# Shaping a minibinder interface for UPF0102 protein AMED_1967

The site on UPF0102 protein AMED_1967, from Actinomycetes, mixes aliphatic and aromatic side chains with arginines and exposed backbone. A binder has to cover the nonpolar surface without stranding polar groups away from water or a partner. The variants below, all from an 86-residue helical minibinder, were each compared with the running best. All structures and outcomes are computed predictions, and none was measured in an experiment.

Target sequence: MTGTDELARHRRDLGAWGEDIALGYLRDRGLVLLARNWRCREGELDLVFTDRTRIIVCEVKTRSGTEFGLPTETVTEEKAGRVRRAAQRWLREFRLGWCSVRYDVVTILAEPGTRPRLQHIEAAF

Starting binder: NKKEKKKIRNKHLKKLLELMKNLGPKEFREALETIDAMEDVPSEDDFDTLMDLLDDTLEAKEDGDNDKYFKYLAIVMLKARGMLKQ

In silico complex, binder last:
Amino acid sequence: MTGTDELARHRRDLGAWGEDIALGYLRDRGLVLLARNWRCREGELDLVFTDRTRIIVCEVKTRSGTEFGLPTETVTEEKAGRVRRAAQRWLREFRLGWCSVRYDVVTILAEPGTRPRLQHIEAAF
Amino acid sequence: NKKEKKKIRNKHLKKLLELMKNLGPKEFREALETIDAMEDVPSEDDFDTLMDLLDDTLEAKEDGDNDKYFKYLAIVMLKARGMLKQ
Repeated sequence: MTGTDELARHRRDLGAWGEDIALGYLRDRGLVLLARNWRCREGELDLVFTDRTRIIVCEVKTRSGTEFGLPTETVTEEKAGRVRRAAQRWLREFRLGWCSVRYDVVTILAEPGTRPRLQHIEAAF
Repeated sequence: NKKEKKKIRNKHLKKLLELMKNLGPKEFREALETIDAMEDVPSEDDFDTLMDLLDDTLEAKEDGDNDKYFKYLAIVMLKARGMLKQ
């Protein structure tokens, strides 16, 4: 196993860990998970929730504390476009095309020796 | 007429959604069935869809599958609210 393979696995594990943190945080706030890591030709959705009145698509950004600073809260216009198209595809497949959608970002910073720091930005894009 | 019957359906469905906080999926399904049987309410494929989802919700409860249970209940509520916008 090369060092490049080990690094790729670490990034995948960190991403999955961050999604688990975000999932727990959002469930504790009363949101109901509808889909996780949902993929289509248009793009992918990290977490799809509902508050029982609307759909909340949550993109999760996780960074290790060995990198300076917090994960950027912003999503590029290109990424936002892909996420919005994938969300519309998801809505059609579940026959919820009338639903409004709110697009959130959750950022998670994993720092050694401390609890992870979480930020939830509602209506981020 | 169809428009008037839809308004009556929506009135009952809106009331049912307000009561949902205190009802389980079985009571919700029974209420939907009652509304659907009313002479002055239109026959609706959407009601059949909701009742099927509630049957699946009840099955998830029997299976102890809490994630599926809450997911399907939430979808029922979203779809019912969508009917009120028609």

Step 1. The edit I75F replaced an isoleucine on binder helix 4 that rested against target L34. The variant came out ahead in the prediction and became the running best. The phenylalanine kept that contact and also reached target W90, F94 and L96, suggesting that its larger ring filled a hydrophobic pocket more completely.

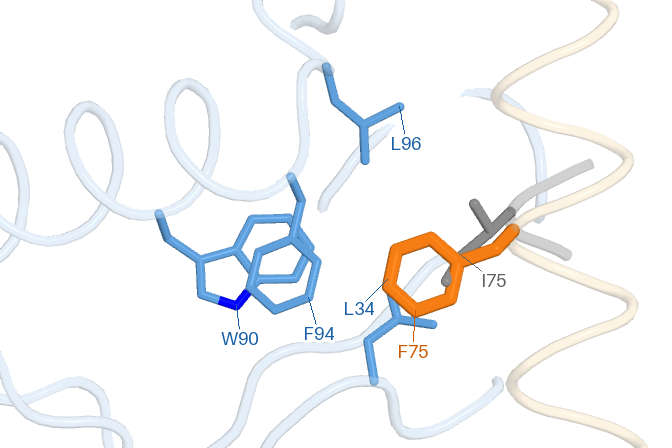
I75F beside target L34, W90, F94 and L96, with the old side chain gray, the new one orange and target residues blue. The close-ups each come from a single predicted structure, whose polar contacts are dashed; only those that persist from model to model count as bonds in the text.

Step 2. F75K/K85S changed that phenylalanine and a lysine near the end of helix 4 that lay against target W98. The pair fell far behind and was dropped. No reliable bound arrangement emerged. Burying a charge among hydrophobic residues was a likely cause, though the two edits were not separated.

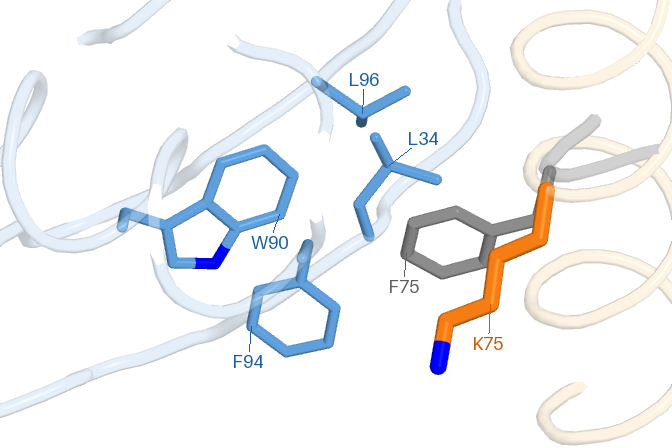
F75K overlaid on the earlier pose, with target L34, W90, F94 and L96.

Step 3. L78D put aspartate in place of a helix 4 leucine nestled among target T50, R52, T53, L96 and W98. The prediction left it far behind. The binder could not be placed with confidence, probably because a short, charged side chain gave up nonpolar packing and was costly to bury, even near an arginine.

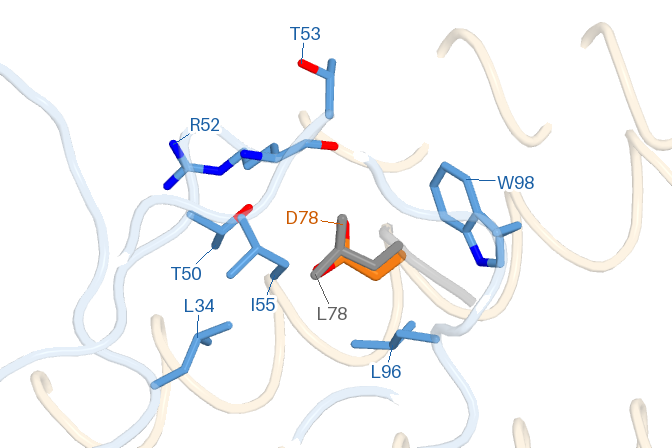
L78D overlaid on the earlier pose, among target T50, R52, T53, L96 and W98.

Step 4. P42I/L73Q altered a loop proline and a helix 4 leucine, neither in steady contact with the target. This variant came out ahead, and both edits were carried forward. Binder Q73 hydrogen-bonded to target R52 and lay against it, while binder I42 found no lasting partner. Binder F70 also gained contact with target V32, and binder K71 eased away from target L34. The new hydrogen bond was a plausible source of the gain, but the loop edit may have contributed.

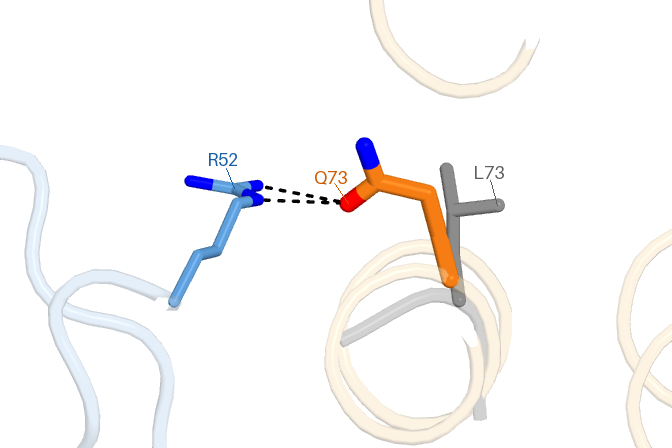
L73Q beside target R52.

Step 5. Q73K/K85S replaced the glutamine paired with target R52 and the lysine resting on target W98. It finished far behind the running best. Neither new residue held a steady contact, and binder F70 and R81 lost their packing against target V32 and W98, respectively. Repulsion between the new lysine and the target arginine may have added to these losses.

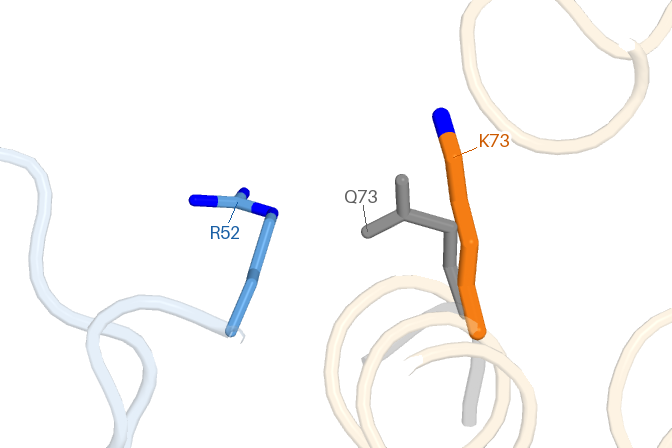
Q73K beside target R52.

Step 6. F70V shrank a helix 4 residue that touched target V32. The variant came out behind. Valine still reached V32, and binder K71 and L78 gained contacts, but binder A74 parted from target V32 and binder R81 from target W98. These mixed changes gave no clear explanation.

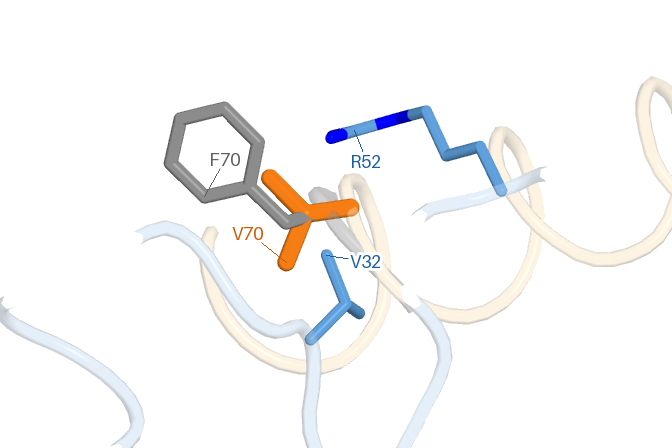
F70V with target V32 and R52.

Step 7. K71E/G82Q changed two helix 4 residues: the lysine grazed target V32, L33 and L34, and the glycine just brushed target W98. The result landed far behind. Binder E71 and Q82 settled against target L34 and W98, respectively, yet binder F75 lost target W90 and F94, and binder A74 lost target V32. The added contacts may have come at the price of unseating the aromatic ring.

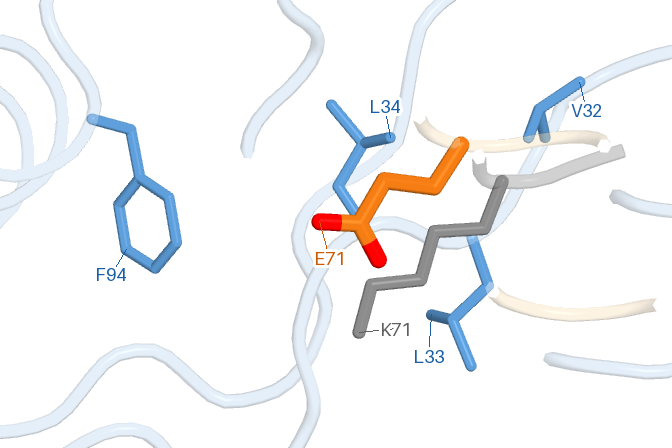
K71E with target V32, L33, L34 and F94.

Step 8. Q73D/L78W/G82M replaced the hydrogen-bond partner of target R52, the leucine lodged among target T50, R52, T53, L96 and W98, and the glycine near target W98. The combination trailed far behind, with no dependable pose. Tryptophan may have been too bulky for the leucine's space, although either of the other edits could share the blame.

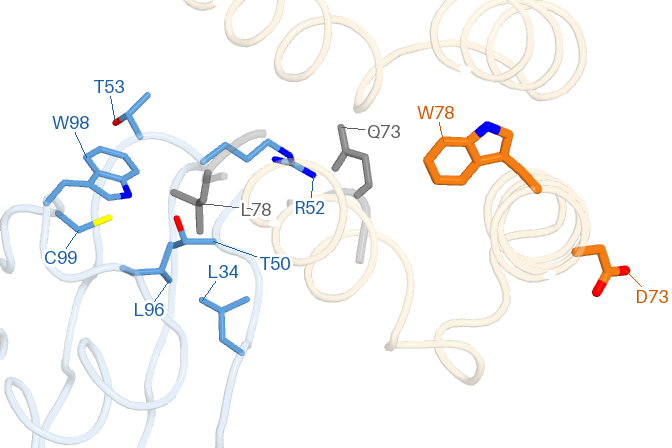
L78W and Q73D overlaid on the earlier pose, near target T50, R52, T53, L96 and W98.

Step 9. D67L/Q73M/R81V exchanged three polar residues along helix 4. In order, they had made a salt bridge to target R27, a hydrogen bond to target R52, and another to its backbone, with the arginine also touching target T53 and W98. The variant came out far behind in the prediction. It docked differently, with binder L67 on target W98, binder V81 on target F94 and binder M73 unengaged. The polar links had probably helped set the helix's orientation together.

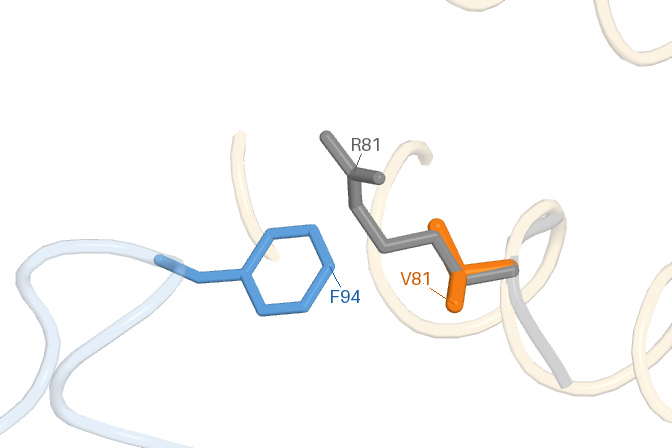
R81V near target F94, with the old binder overlaid on the new pose.

Step 10. D67S/A74Q replaced the aspartate paired with target R27 and a helix 4 alanine sitting against target V32. This design ranked far behind, and its placement on the target was uncertain. Loss of the salt bridge, crowding by the longer glutamine, or both could have been responsible.

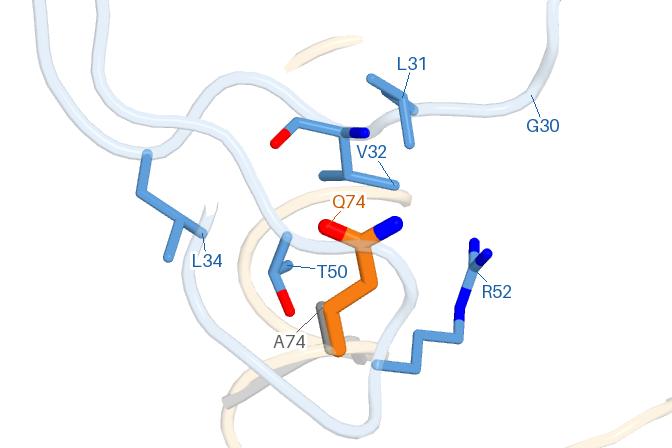
A74Q overlaid on the earlier pose, near target V32, L34, T50 and R52.

Step 11. R81Q changed only the arginine that bonded to the backbone of target R52 and leaned on target T53 and W98. It came out about level, so the running best stood. Glutamine kept the backbone bond but gave up the packing. Elsewhere, binder T49 bonded to target R95 and binder K71 met target L34, while binder A74 left target V32. A smaller hydrogen-bond donor was apparently sufficient here.

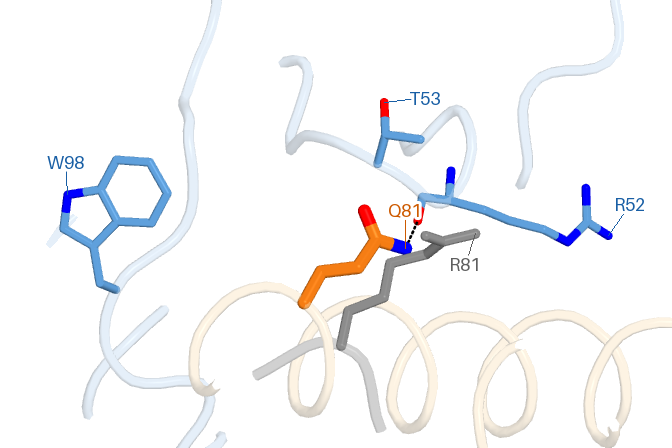
R81Q with target R52, T53 and W98.

Step 12. R81Y swapped the same arginine, with its contacts to target R52, T53 and W98, for tyrosine. The prediction put this variant far behind. Tyrosine touched target T53 without making the backbone bond, and binder L78 lost target W98. The contrast with glutamine suggested that the bond mattered in this version of the binder.

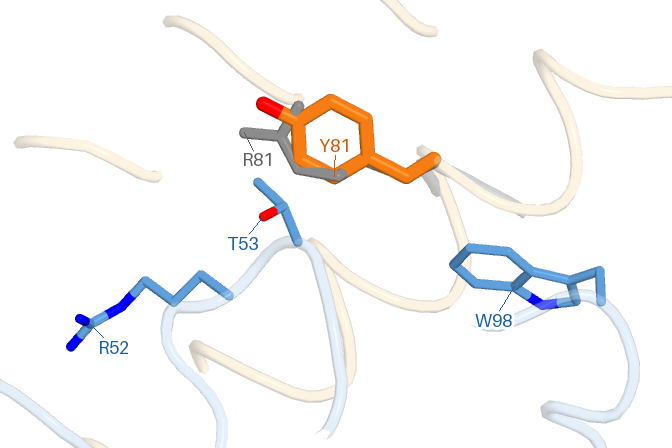
R81Y with target R52, T53 and W98.

Step 13. L53F/F70E/K85A altered a helix 3 leucine with no lasting target contact, along with the residues touching target V32 and W98. The variant came out far ahead and became the running best. Binder F53 lay against target R95 and L96, and that arginine also gained a hydrogen bond from binder T49 and a salt bridge with binder D52. Binder E70 and A85 retained their predecessors' partners, although binder A74 lost target V32 and binder L78 lost target L96 and W98. Bringing helix 3 into the interface probably outweighed those losses, but the credit belonged to the three edits jointly.

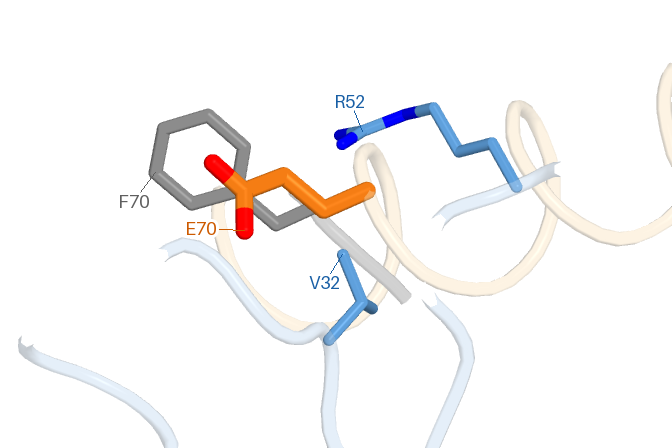
F70E with target V32 and R52.

Step 14. D52H/M77I/L78I changed the aspartate paired with target R95, a helix 4 methionine on target R52, and the leucine now touching target T50, R52, T53 and R54. It fell behind the running best. Binder H52 had no steady partner, though binder D45 took up a salt bridge with target R95. Binder I77 kept target R52, while binder I78 reached only target T50 and R52. Binder F53, E70 and Q73 each lost an interaction too, so the cost may have been spread across both helices.

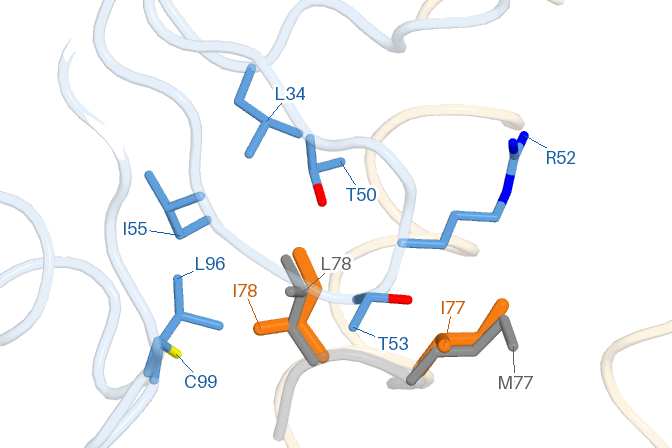
L78I and M77I near target T50, R52, T53 and I55.

Step 15. F75P placed proline where the ring met target L34, W90, F94 and L96. The design came out far behind. Proline only skimmed target L34 and L96, and binder K71 lost its hydrogen bond to the backbone of target L34. Proline probably left the pocket underfilled and, lacking a backbone NH, may also have distorted helix 4.

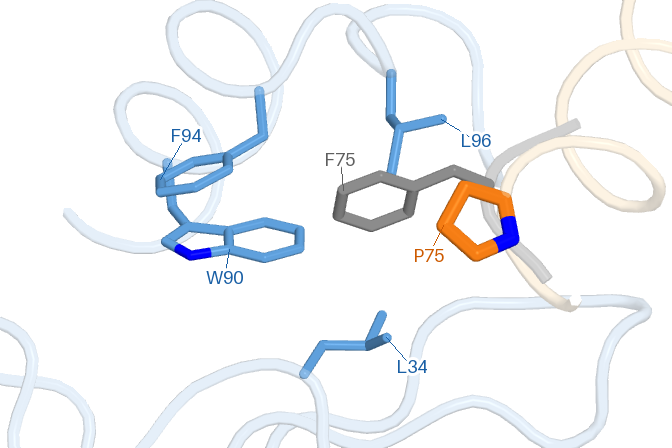
F75P with target L34, W90, F94 and L96.

Step 16. R81Y was applied to the newer running best, where the arginine bonded to the backbone of target R52 and touched target T53. The two designs ran about even, and the edit was not kept. Tyrosine packed against both target residues without the hydrogen bond, and binder L78 gained target I55. Support from helix 3 may have made that bond less important than in step 12.

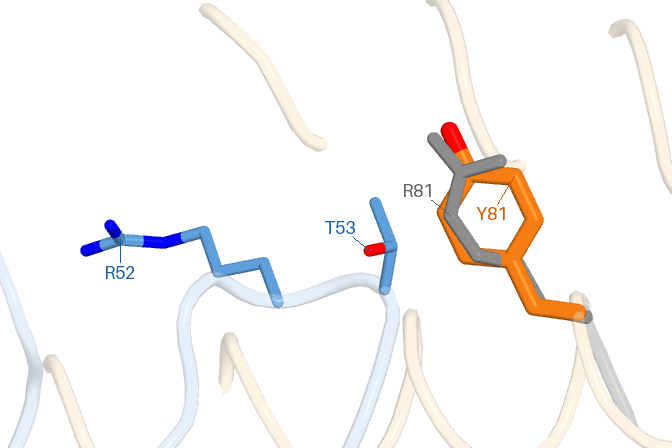
R81Y with target R52 and T53.

Step 17. F53I exchanged the helix 3 ring lying on target R95 and L96 for isoleucine. In the prediction it dropped far behind. Isoleucine held no steady contact, and binder Q73 stopped packing against target R52. Since leucine had also failed to engage here, the ring's reach and flat face seemed to matter more than hydrophobicity alone.

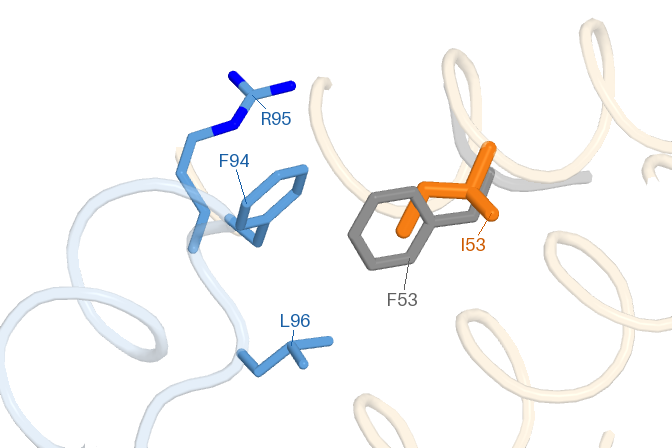
F53I with target F94, R95 and L96.

The best design overall came from step 13. It carried P42I/L53F/F70E/L73Q/I75F/K85A and came out far ahead of the start, with a confidently predicted interface.

Final binder: NKKEKKKIRNKHLKKLLELMKNLGPKEFREALETIDAMEDVISEDDFDTLMDFLDDTLEAKEDGDNDKYEKYQAFVMLKARGMLAQ

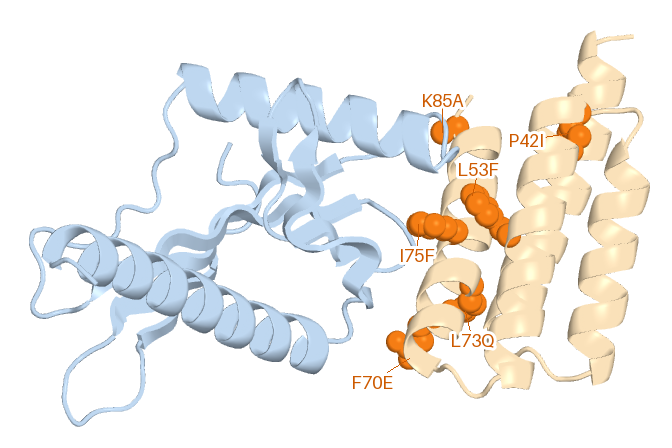
The final complex, with the target pale blue, the binder pale orange and side chains that differ from the start as orange spheres.

For this target, the predictions favored a binder that engaged through two helices. Its nonpolar anchors were phenylalanine at binder position 75 against target L34, W90, F94 and L96, leucine at 78 beside target T50 and the following loop, and phenylalanine at 53 against target R95 and L96. Around them, the favored design gave each nearby target arginine a polar partner: binder D67 for target R27, binder Q73 for target R52, and binder T49 and D52 for target R95. Binder position 81 was best served by arginine or glutamine bonding to the target backbone, with tyrosine tolerated only in the design that engaged helix 3.

The predictions argued against proline at binder position 75, aspartate at 78, isoleucine at 53 and valine at 70. With less certainty, because these edits came in combinations, they also disfavored lysine at 73 or 75, larger side chains at 74, 78 or 82, and trading several polar links for hydrophobic residues at once.